Engineer: An arginine on a target loop lies between acidic side chains from the binder. The target is a tyrosine specific protein phosphatases domain-containing protein from Nitrospirota, and the design is a 69-residue minibinder.

Target: MAMYQITDKLAVGNVSDAENPPASIGALLMVAVELSIMPPAGVAYDKIPLKEYGEAGISSLDQAVAWIEAHLPENRVLVCCRAGMGRSVSVVLAYLCCAEDMAYPDALSLLLKRRPGAVPLPNLRCAIEALQQLRESRRVSNASGLRA

Starting binder: HNFEKYLEEFRKFAQNFYEILKENVEDLKRLEEKAKKGDKKAEIEAKYLIYDISRFVDMVLEQIKAANQ

Modelled complex:
Amino acid sequence: MAMYQITDKLAVGNVSDAENPPASIGALLMVAVELSIMPPAGVAYDKIPLKEYGEAGISSLDQAVAWIEAHLPENRVLVCCRAGMGRSVSVVLAYLCCAEDMAYPDALSLLLKRRPGAVPLPNLRCAIEALQQLRESRRVSNASGLRA
Amino acid sequence: HNFEKYLEEFRKFAQNFYEILKENVEDLKRLEEKAKKGDKKAEIEAKYLIYDISRFVDMVLEQIKAANQ
């Protein structure tokens, strides 16, 4: 039904919200593999598809988190899938843990308070932990390169 | 006093479950109508939505089981 605000600038929504987002949304990320929409004029848009049948791919989560990080400074961001319950909330959880450094239980508690009925994809905590390790490895490699 | 708080919390839980399920079943009905007219994209979308609904119901059932323990 309605778009759910998770943080001050980050929300989740369903396909109807993606097709007709509030005017305050400046950036829209579609994460449902099966959906193709026409975003409104003037809205930054991308599709980073996730499969509903199974675990989120680490590469797709990495791309989605990076996309959100890139657009939040200038925009209110809306992340959508079909029902706004599974794939979109999983991407937002990954963002909260990886970019905001929230512990997974705290991020999950916040998400469930703001979006009742959220059902993260299977094994999401493990996928997020793997993504956290990948991101940390990139930071360490970059720091070692600087010392070279 | 504590019973009144418990009753309010249970009613809010039940209302949320009802509203979320209703919204998604109505969406599924719209996709079914399109699929019956030969819309293959609606068939695919319905399969994904059925999975969403199933996982939502499973999660609610687990919450009820945990509360009854």

Analyst: That is target Arg82, salt-bridged to binder Asp27 and Glu45. All structures and binding changes here are computed, not measured. Each variant carries swaps in the template, the best binder so far.

Engineer: Is binding stronger or weaker with Tyr51His, Arg55Asn and Phe56Trp in helix 3?

Analyst: Much weaker, by prediction. In the template, Tyr51 rests against target Glu52 and Tyr53, and Phe56 against target Met85 and Gly117. Arg55 pairs with target Glu52 and hydrogen-bonds to the backbone of target Val119 and Pro120. Asparagine may fall short, but the variant has no reliable placement to inspect.

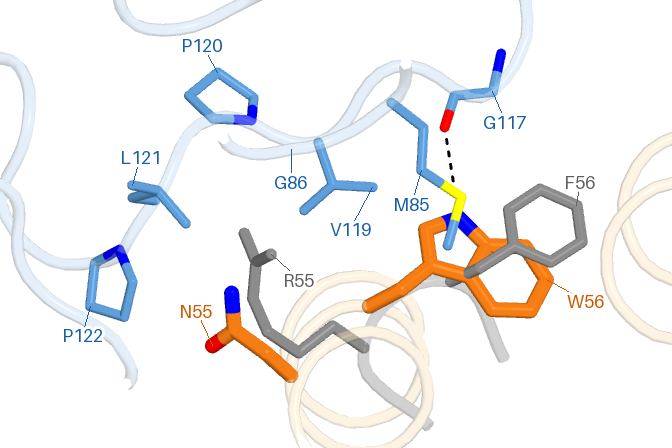
Arg55Asn and Phe56Trp near target Met85, Val119 and Pro120, with old side chains gray, new ones orange and target residues blue. In every panel, a dashed line is a polar contact in that particular model; the discussion ignores those that don't recur across predictions.

Engineer: Would binding suffer with Glu23Ala and Asn24Lys in helix 2?

Analyst: Yes, predicted binding suffers badly, and the docking becomes uncertain. Alanine cannot keep Glu23's hydrogen bond to target Asn14, and lysine may crowd target Ala83 and Met85, which Asn24 only grazes.

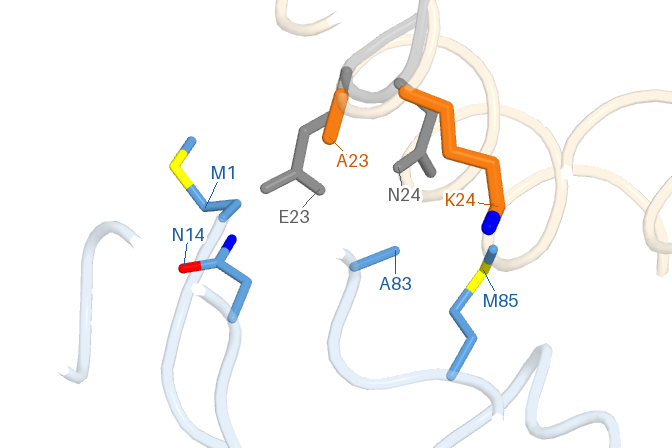
Glu23Ala and Asn24Lys overlaid on the template's pose, near target Asn14, Ala83 and Met85.

Engineer: Do Ile20Phe, Asp27Glu and Tyr48Gln undermine what the template does well?

Analyst: Yes, severely in the model, leaving no dependable pose. In helix 2, Ile20 skims target Met85 and Pro116, and Asp27 pairs with target Arg82; both grow larger. In helix 3, glutamine removes the ring Tyr48 lays against target Val33, Glu34, Glu52 and Tyr53.

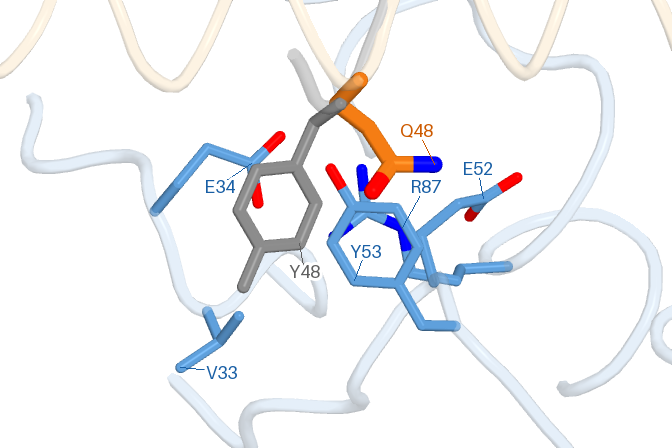
Tyr48Gln overlaid on the template's pose, near target Val33, Glu34 and Tyr53.

Engineer: After Ile20Lys, Asn24Leu and Asp27Glu, does it bind more or less avidly?

Analyst: Far less avidly, the prediction suggests. Lysine puts positive charge where Ile20 brushes target Arg115, so repulsion is possible. Without a trustworthy pose, the other swaps remain suspects too.

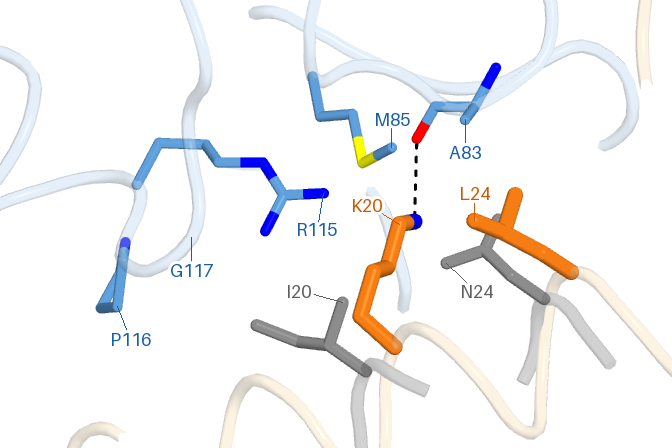
Ile20Lys and Asn24Leu near target Met85, Arg115 and Pro116.

Engineer: Which word fits Tyr48Gly, Phe56Glu and Met59Gln: stronger or weaker?

Analyst: Weaker, by a large computed margin, with no settled placement. Glycine removes Tyr48's ring, while Phe56 and Met59, which together cover target Met85, Gly117 and Val119, turn polar. Helix 3 probably loses much of its hydrophobic grip.

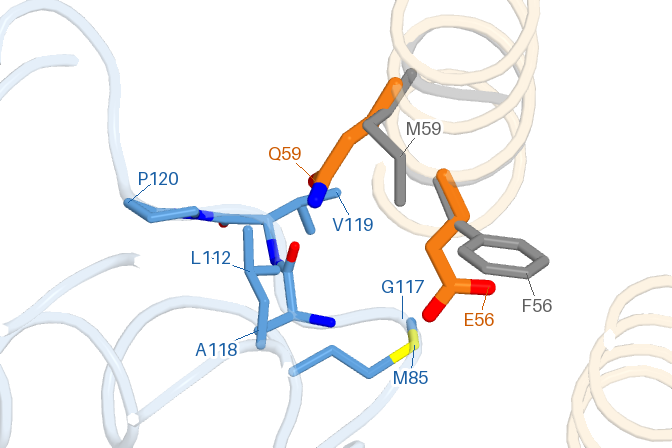
Phe56Glu and Met59Gln overlaid on the template's pose, near target Met85, Gly117 and Val119.

Engineer: Would Glu23Arg, Asp27Thr and Tyr48Leu hurt binding?

Analyst: Yes, a steep drop is predicted, with the new contacts unresolved. The binder reverses a charge beside target Asn14 and gives up an acid facing target Arg82. Leucine remains hydrophobic but lacks tyrosine's broad, flat face.

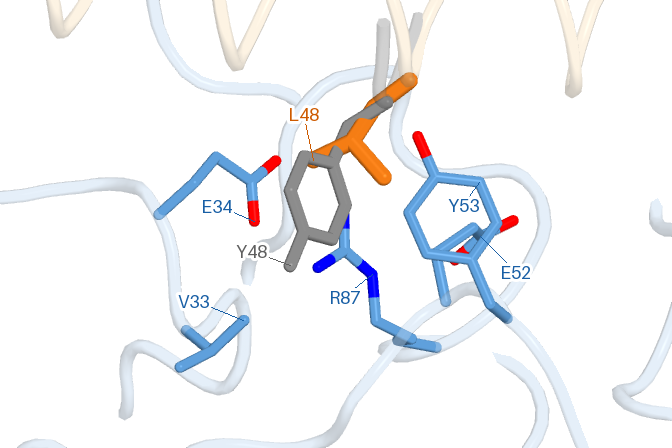
Tyr48Leu overlaid on the template's pose, near target Val33, Glu34 and Tyr53.

Engineer: Do Ala14Pro, Gln15Glu and Phe17Tyr, where a loop enters helix 2, undermine the template?

Analyst: No, they build on it, improving predicted binding. None of the old residues touches the target steadily. Now Glu15 meets target Pro116, and Tyr17 lies against target Pro116 and Gly117. Pro14 makes no lasting contact but may stiffen the loop. The credit cannot be divided, and all three enter the template.

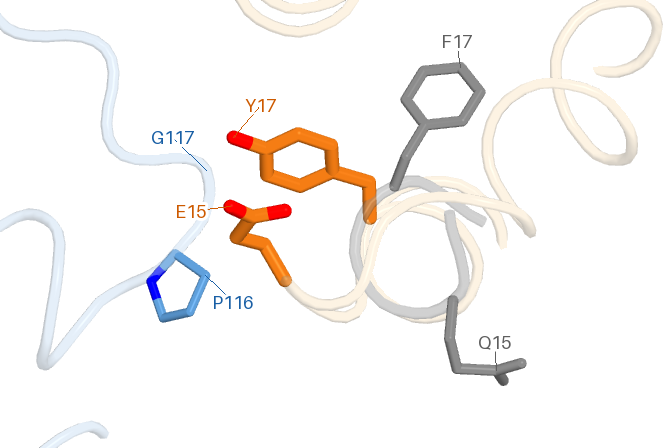
Gln15Glu and Phe17Tyr near target Pro116 and Gly117.

Engineer: With Ile20Ser and Tyr51Arg, is binding more or less avid?

Analyst: Far less, as modelled, and no pose is convincing. Serine shrinks a hydrophobic side chain lying lightly against target Tyr4, Met85 and Pro116. Arginine replaces the ring beside target Glu52 and Tyr53, and any attraction to that glutamate evidently fails to rescue the pair.

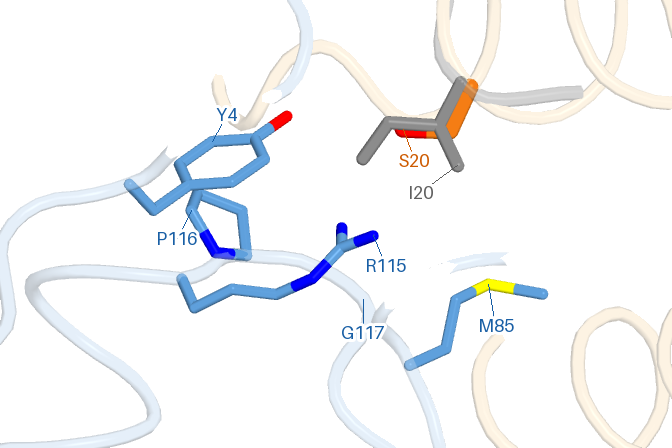
Ile20Ser overlaid on the template's pose, near target Tyr4, Met85 and Pro116.

Engineer: Stronger or weaker for Asp27Glu, Ile44Glu and Tyr48Glu?

Analyst: Much weaker in the prediction. Glu27 keeps the salt bridge to target Arg82, while position 44 in helix 3 loses its faint touch on target Glu34. Glu48 loses target Val33 and sits against Glu34, where like charges probably repel. Binder Tyr17 also leaves target Gly117, and binder Leu31 leaves target Arg82.

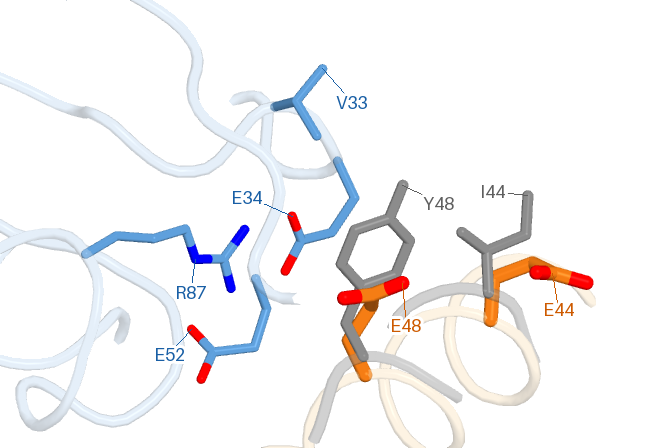
Tyr48Glu and Ile44Glu near target Val33 and Glu34.

Engineer: If Leu31Tyr, Arg55Asn and Met59Thr were made, would binding suffer?

Analyst: Yes, heavily, says the model, which cannot place the binder securely. Tyrosine adds bulk where helix 2's Leu31 meets target Arg82. The shorter asparagine and threonine may miss the target's Gly117 to Pro120 stretch, which Arg55 and Met59 hold.

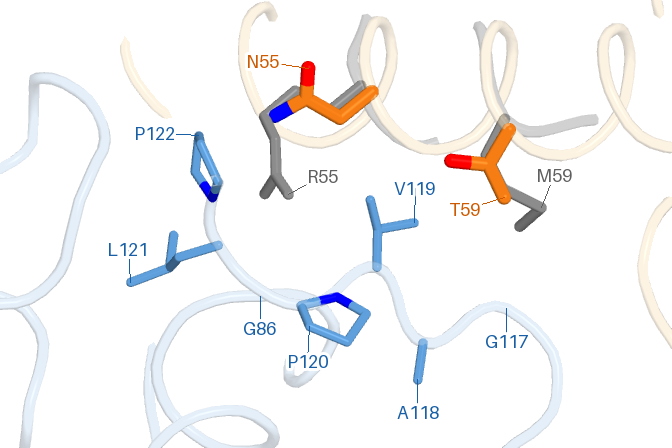
Arg55Asn and Met59Thr near target Gly117, Val119 and Pro120.

Engineer: Do Tyr51Phe and Phe56Met undercut the template?

Analyst: Yes, predicted binding falls, though less drastically. Phe51 keeps target Tyr53 but loses Glu52, and Met56 keeps target Met85 but loses Gly117. That suggests the hydroxyl at 51, the ring at 56, or both supply useful contact.

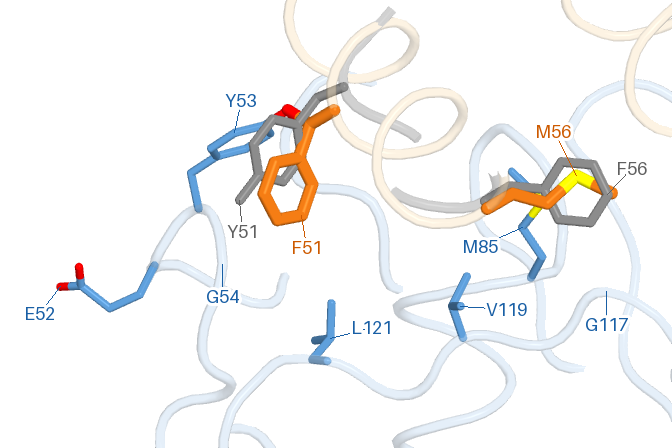
Tyr51Phe and Phe56Met near target Glu52, Tyr53, Met85 and Gly117.

Engineer: After Asn24Lys, Asp27Phe and Arg55Lys, does it bind more or less avidly?

Analyst: Far less avidly by computation, with its position in doubt. Lysine adds bulk near target Ala83, and phenylalanine cannot salt-bridge target Arg82. Lys55 stays positive but lacks the branched head with which arginine bonds to the target backbone.

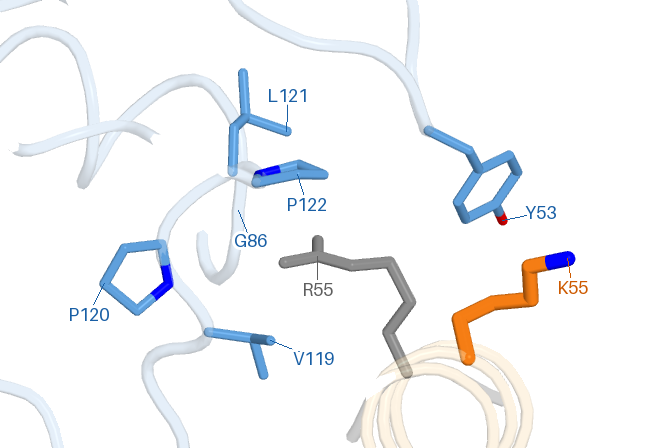
Arg55Lys near target Val119, Pro120 and Leu121.

Engineer: Pick the word for Asn16Pro with Asn24Gly: stronger or weaker?

Analyst: Stronger, as predicted, and both join the template. In the loop, Asn16 has no stable contact, whereas Pro16 rests on target Pro116. Gly24 gives up a light touch on target Ala83 and Met85, perhaps making room, since binder Asp52 now reaches Met85. The gain comes despite binder Glu15 leaving target Pro116 and binder Tyr17 leaving target Gly117. Either swap could be responsible.

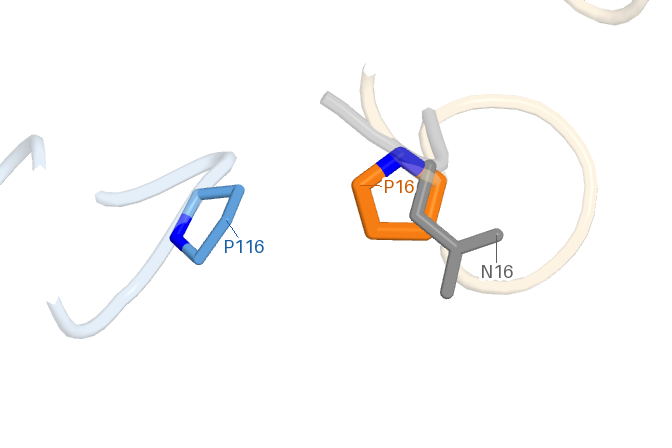
Asn16Pro near target Pro116.

Engineer: Would binding suffer with Pro16Ile, Asp27Glu and Tyr48Glu?

Analyst: Yes, a large loss is computed, without a credible pose. Template Tyr48 touches target Val33, Glu34, Tyr53 and Arg87 and hydrogen-bonds to the backbone of target Lys51. Glutamate may again repel Glu34, though the binder also loses its new proline and lengthens Asp27.

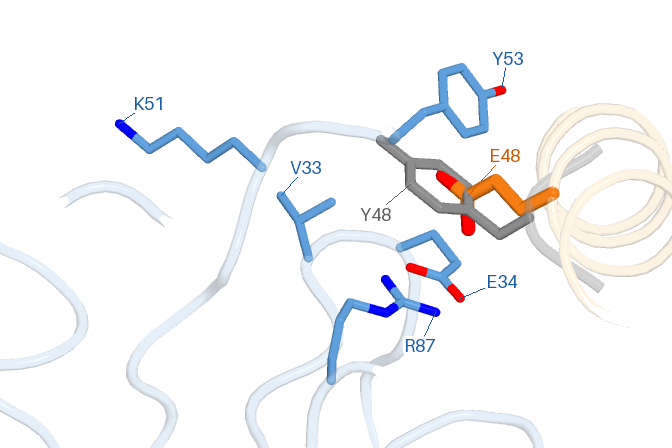
Tyr48Glu overlaid on the template's pose, near target Glu34, Lys51 and Tyr53.

Engineer: Do Pro16Leu, Asp27Ala and Glu45Ala undermine the template?

Analyst: Yes, greatly, in a prediction that leaves the docking unclear. The alanines remove the acids paired with target Arg82, and Glu45 in helix 3 also lies against target Glu34 and Leu35. Lost charge pairing is a plausible cause, alongside the loop swap.

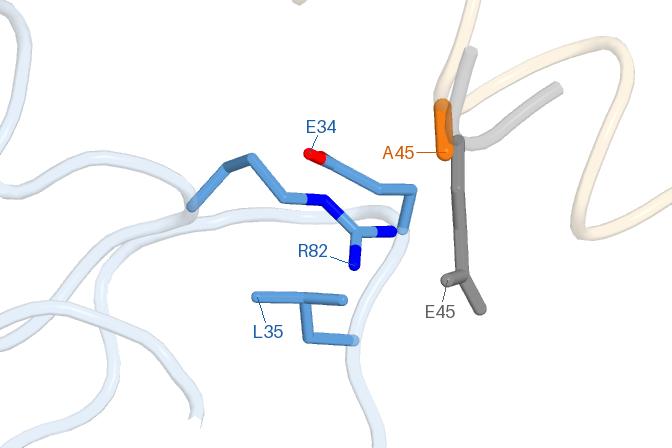
Glu45Ala near target Glu34, Leu35 and Arg82.

Engineer: Is binding more or less avid after Ile20Leu and Glu62Ala?

Analyst: Far less avid, the model indicates, with no firm placement. Ile20 now sits against target Pro116, while Glu62 in helix 3 has no regular target contact. Isoleucine's shape may matter, but an indirect effect of Glu62Ala remains possible.

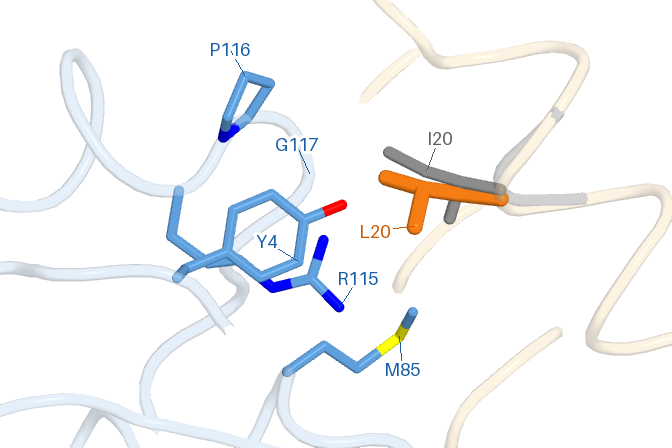
Ile20Leu overlaid on the template's pose, near target Met85 and Pro116.

Engineer: Stronger or weaker with Leu31Phe, Asp52Asn and Arg55Gly?

Analyst: Much weaker by prediction, and the binder sits differently. Phe31 loses target Arg82, and Gly55 loses the bonds to target Val119 and Pro120. Where helix 3's Asp52 nestles against target Ala83 and Met85, Asn52 only brushes Met85, Gly86 and Val119. Some losses may follow from the shift itself.

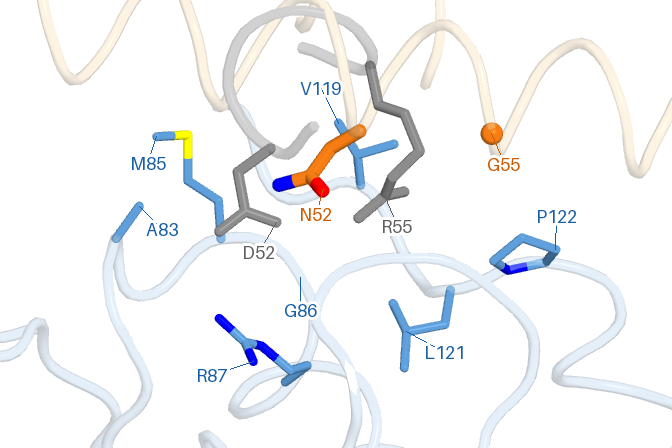
Asp52Asn and Arg55Gly near target Ala83, Met85 and Val119.

Engineer: Would Pro16Ile, Asp27Glu and Ser54Lys cost any binding?

Analyst: Yes, a great deal in the model. Ile16 trades target Pro116 for a glancing touch on Tyr4, and position 54 in helix 3 has no steady contact either way. Glu27 still pairs with target Arg82, but binder Leu31 and Leu49 lose that arginine. The longer acid may disturb the packing around it.

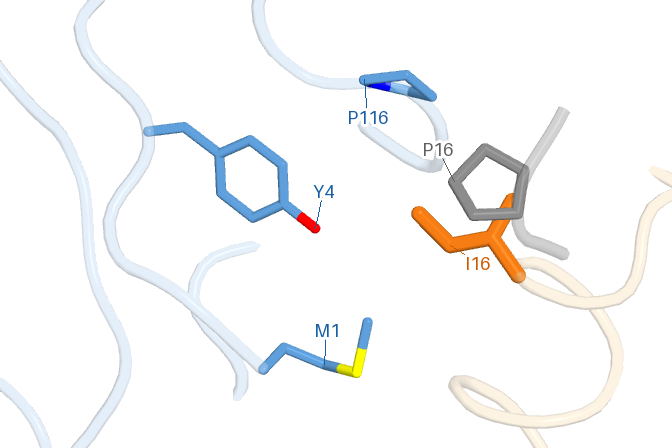
Pro16Ile near target Met1, Tyr4 and Pro116.

Engineer: Do Glu23Arg, Leu31Tyr and Glu45Lys undermine what the template does well?

Analyst: Yes, predicted binding drops sharply, and the new contacts cannot be trusted. Template Glu23 touches target Met1, while Leu31 and Glu45 engage target Arg82. Lysine could turn that salt bridge into repulsion, though its effect is not isolated.

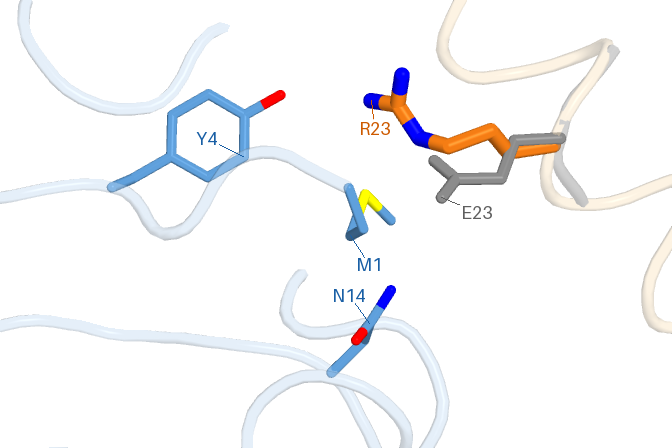
Glu23Arg overlaid on the template's pose, near target Met1, Tyr4 and Asn14.

Engineer: Which design comes out best overall?

Analyst: The one carrying Ala14Pro, Gln15Glu, Asn16Pro, Phe17Tyr and Asn24Gly. It is predicted to bind far better than the start, with a confidently modelled interface.

Final binder: HNFEKYLEEFRKFPEPYYEILKEGVEDLKRLEEKAKKGDKKAEIEAKYLIYDISRFVDMVLEQIKAANQ

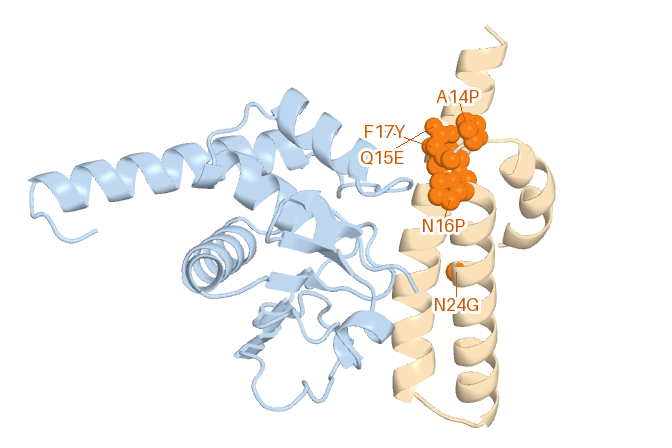
The final complex, with the target pale blue, the binder pale orange and side chains that differ from the start as orange spheres.

Engineer: So what does this target want from a binder?

Analyst: Around target Arg82, the predictions favor the binder's acids Asp27 and Glu45, backed by hydrophobic Leu31 and Leu49. They favor aromatic Tyr48 and Tyr51 beside target Tyr53, Asp52 against target Ala83 and Met85, and a long hydrogen-bond donor, Arg55, reaching the backbone of target Val119 and Pro120. Nonpolar Phe56 and Met59 cover target Met85, Gly117 and Val119. Both predicted gains leave those binder residues intact and add contact at target Pro116, where binder Pro16 and Ile20 finally rest, with a small glycine nearby at 24.

The swaps always come in groups, so single-position lessons are inferences. Still, the predictions favor avoiding an acid at binder position 48, the loss of acids facing target Arg82, and shorter side chains at binder position 55. Even conservative swaps deserve caution: Asp27Glu, Ile20Leu and Arg55Lys appear only in variants predicted to bind far worse.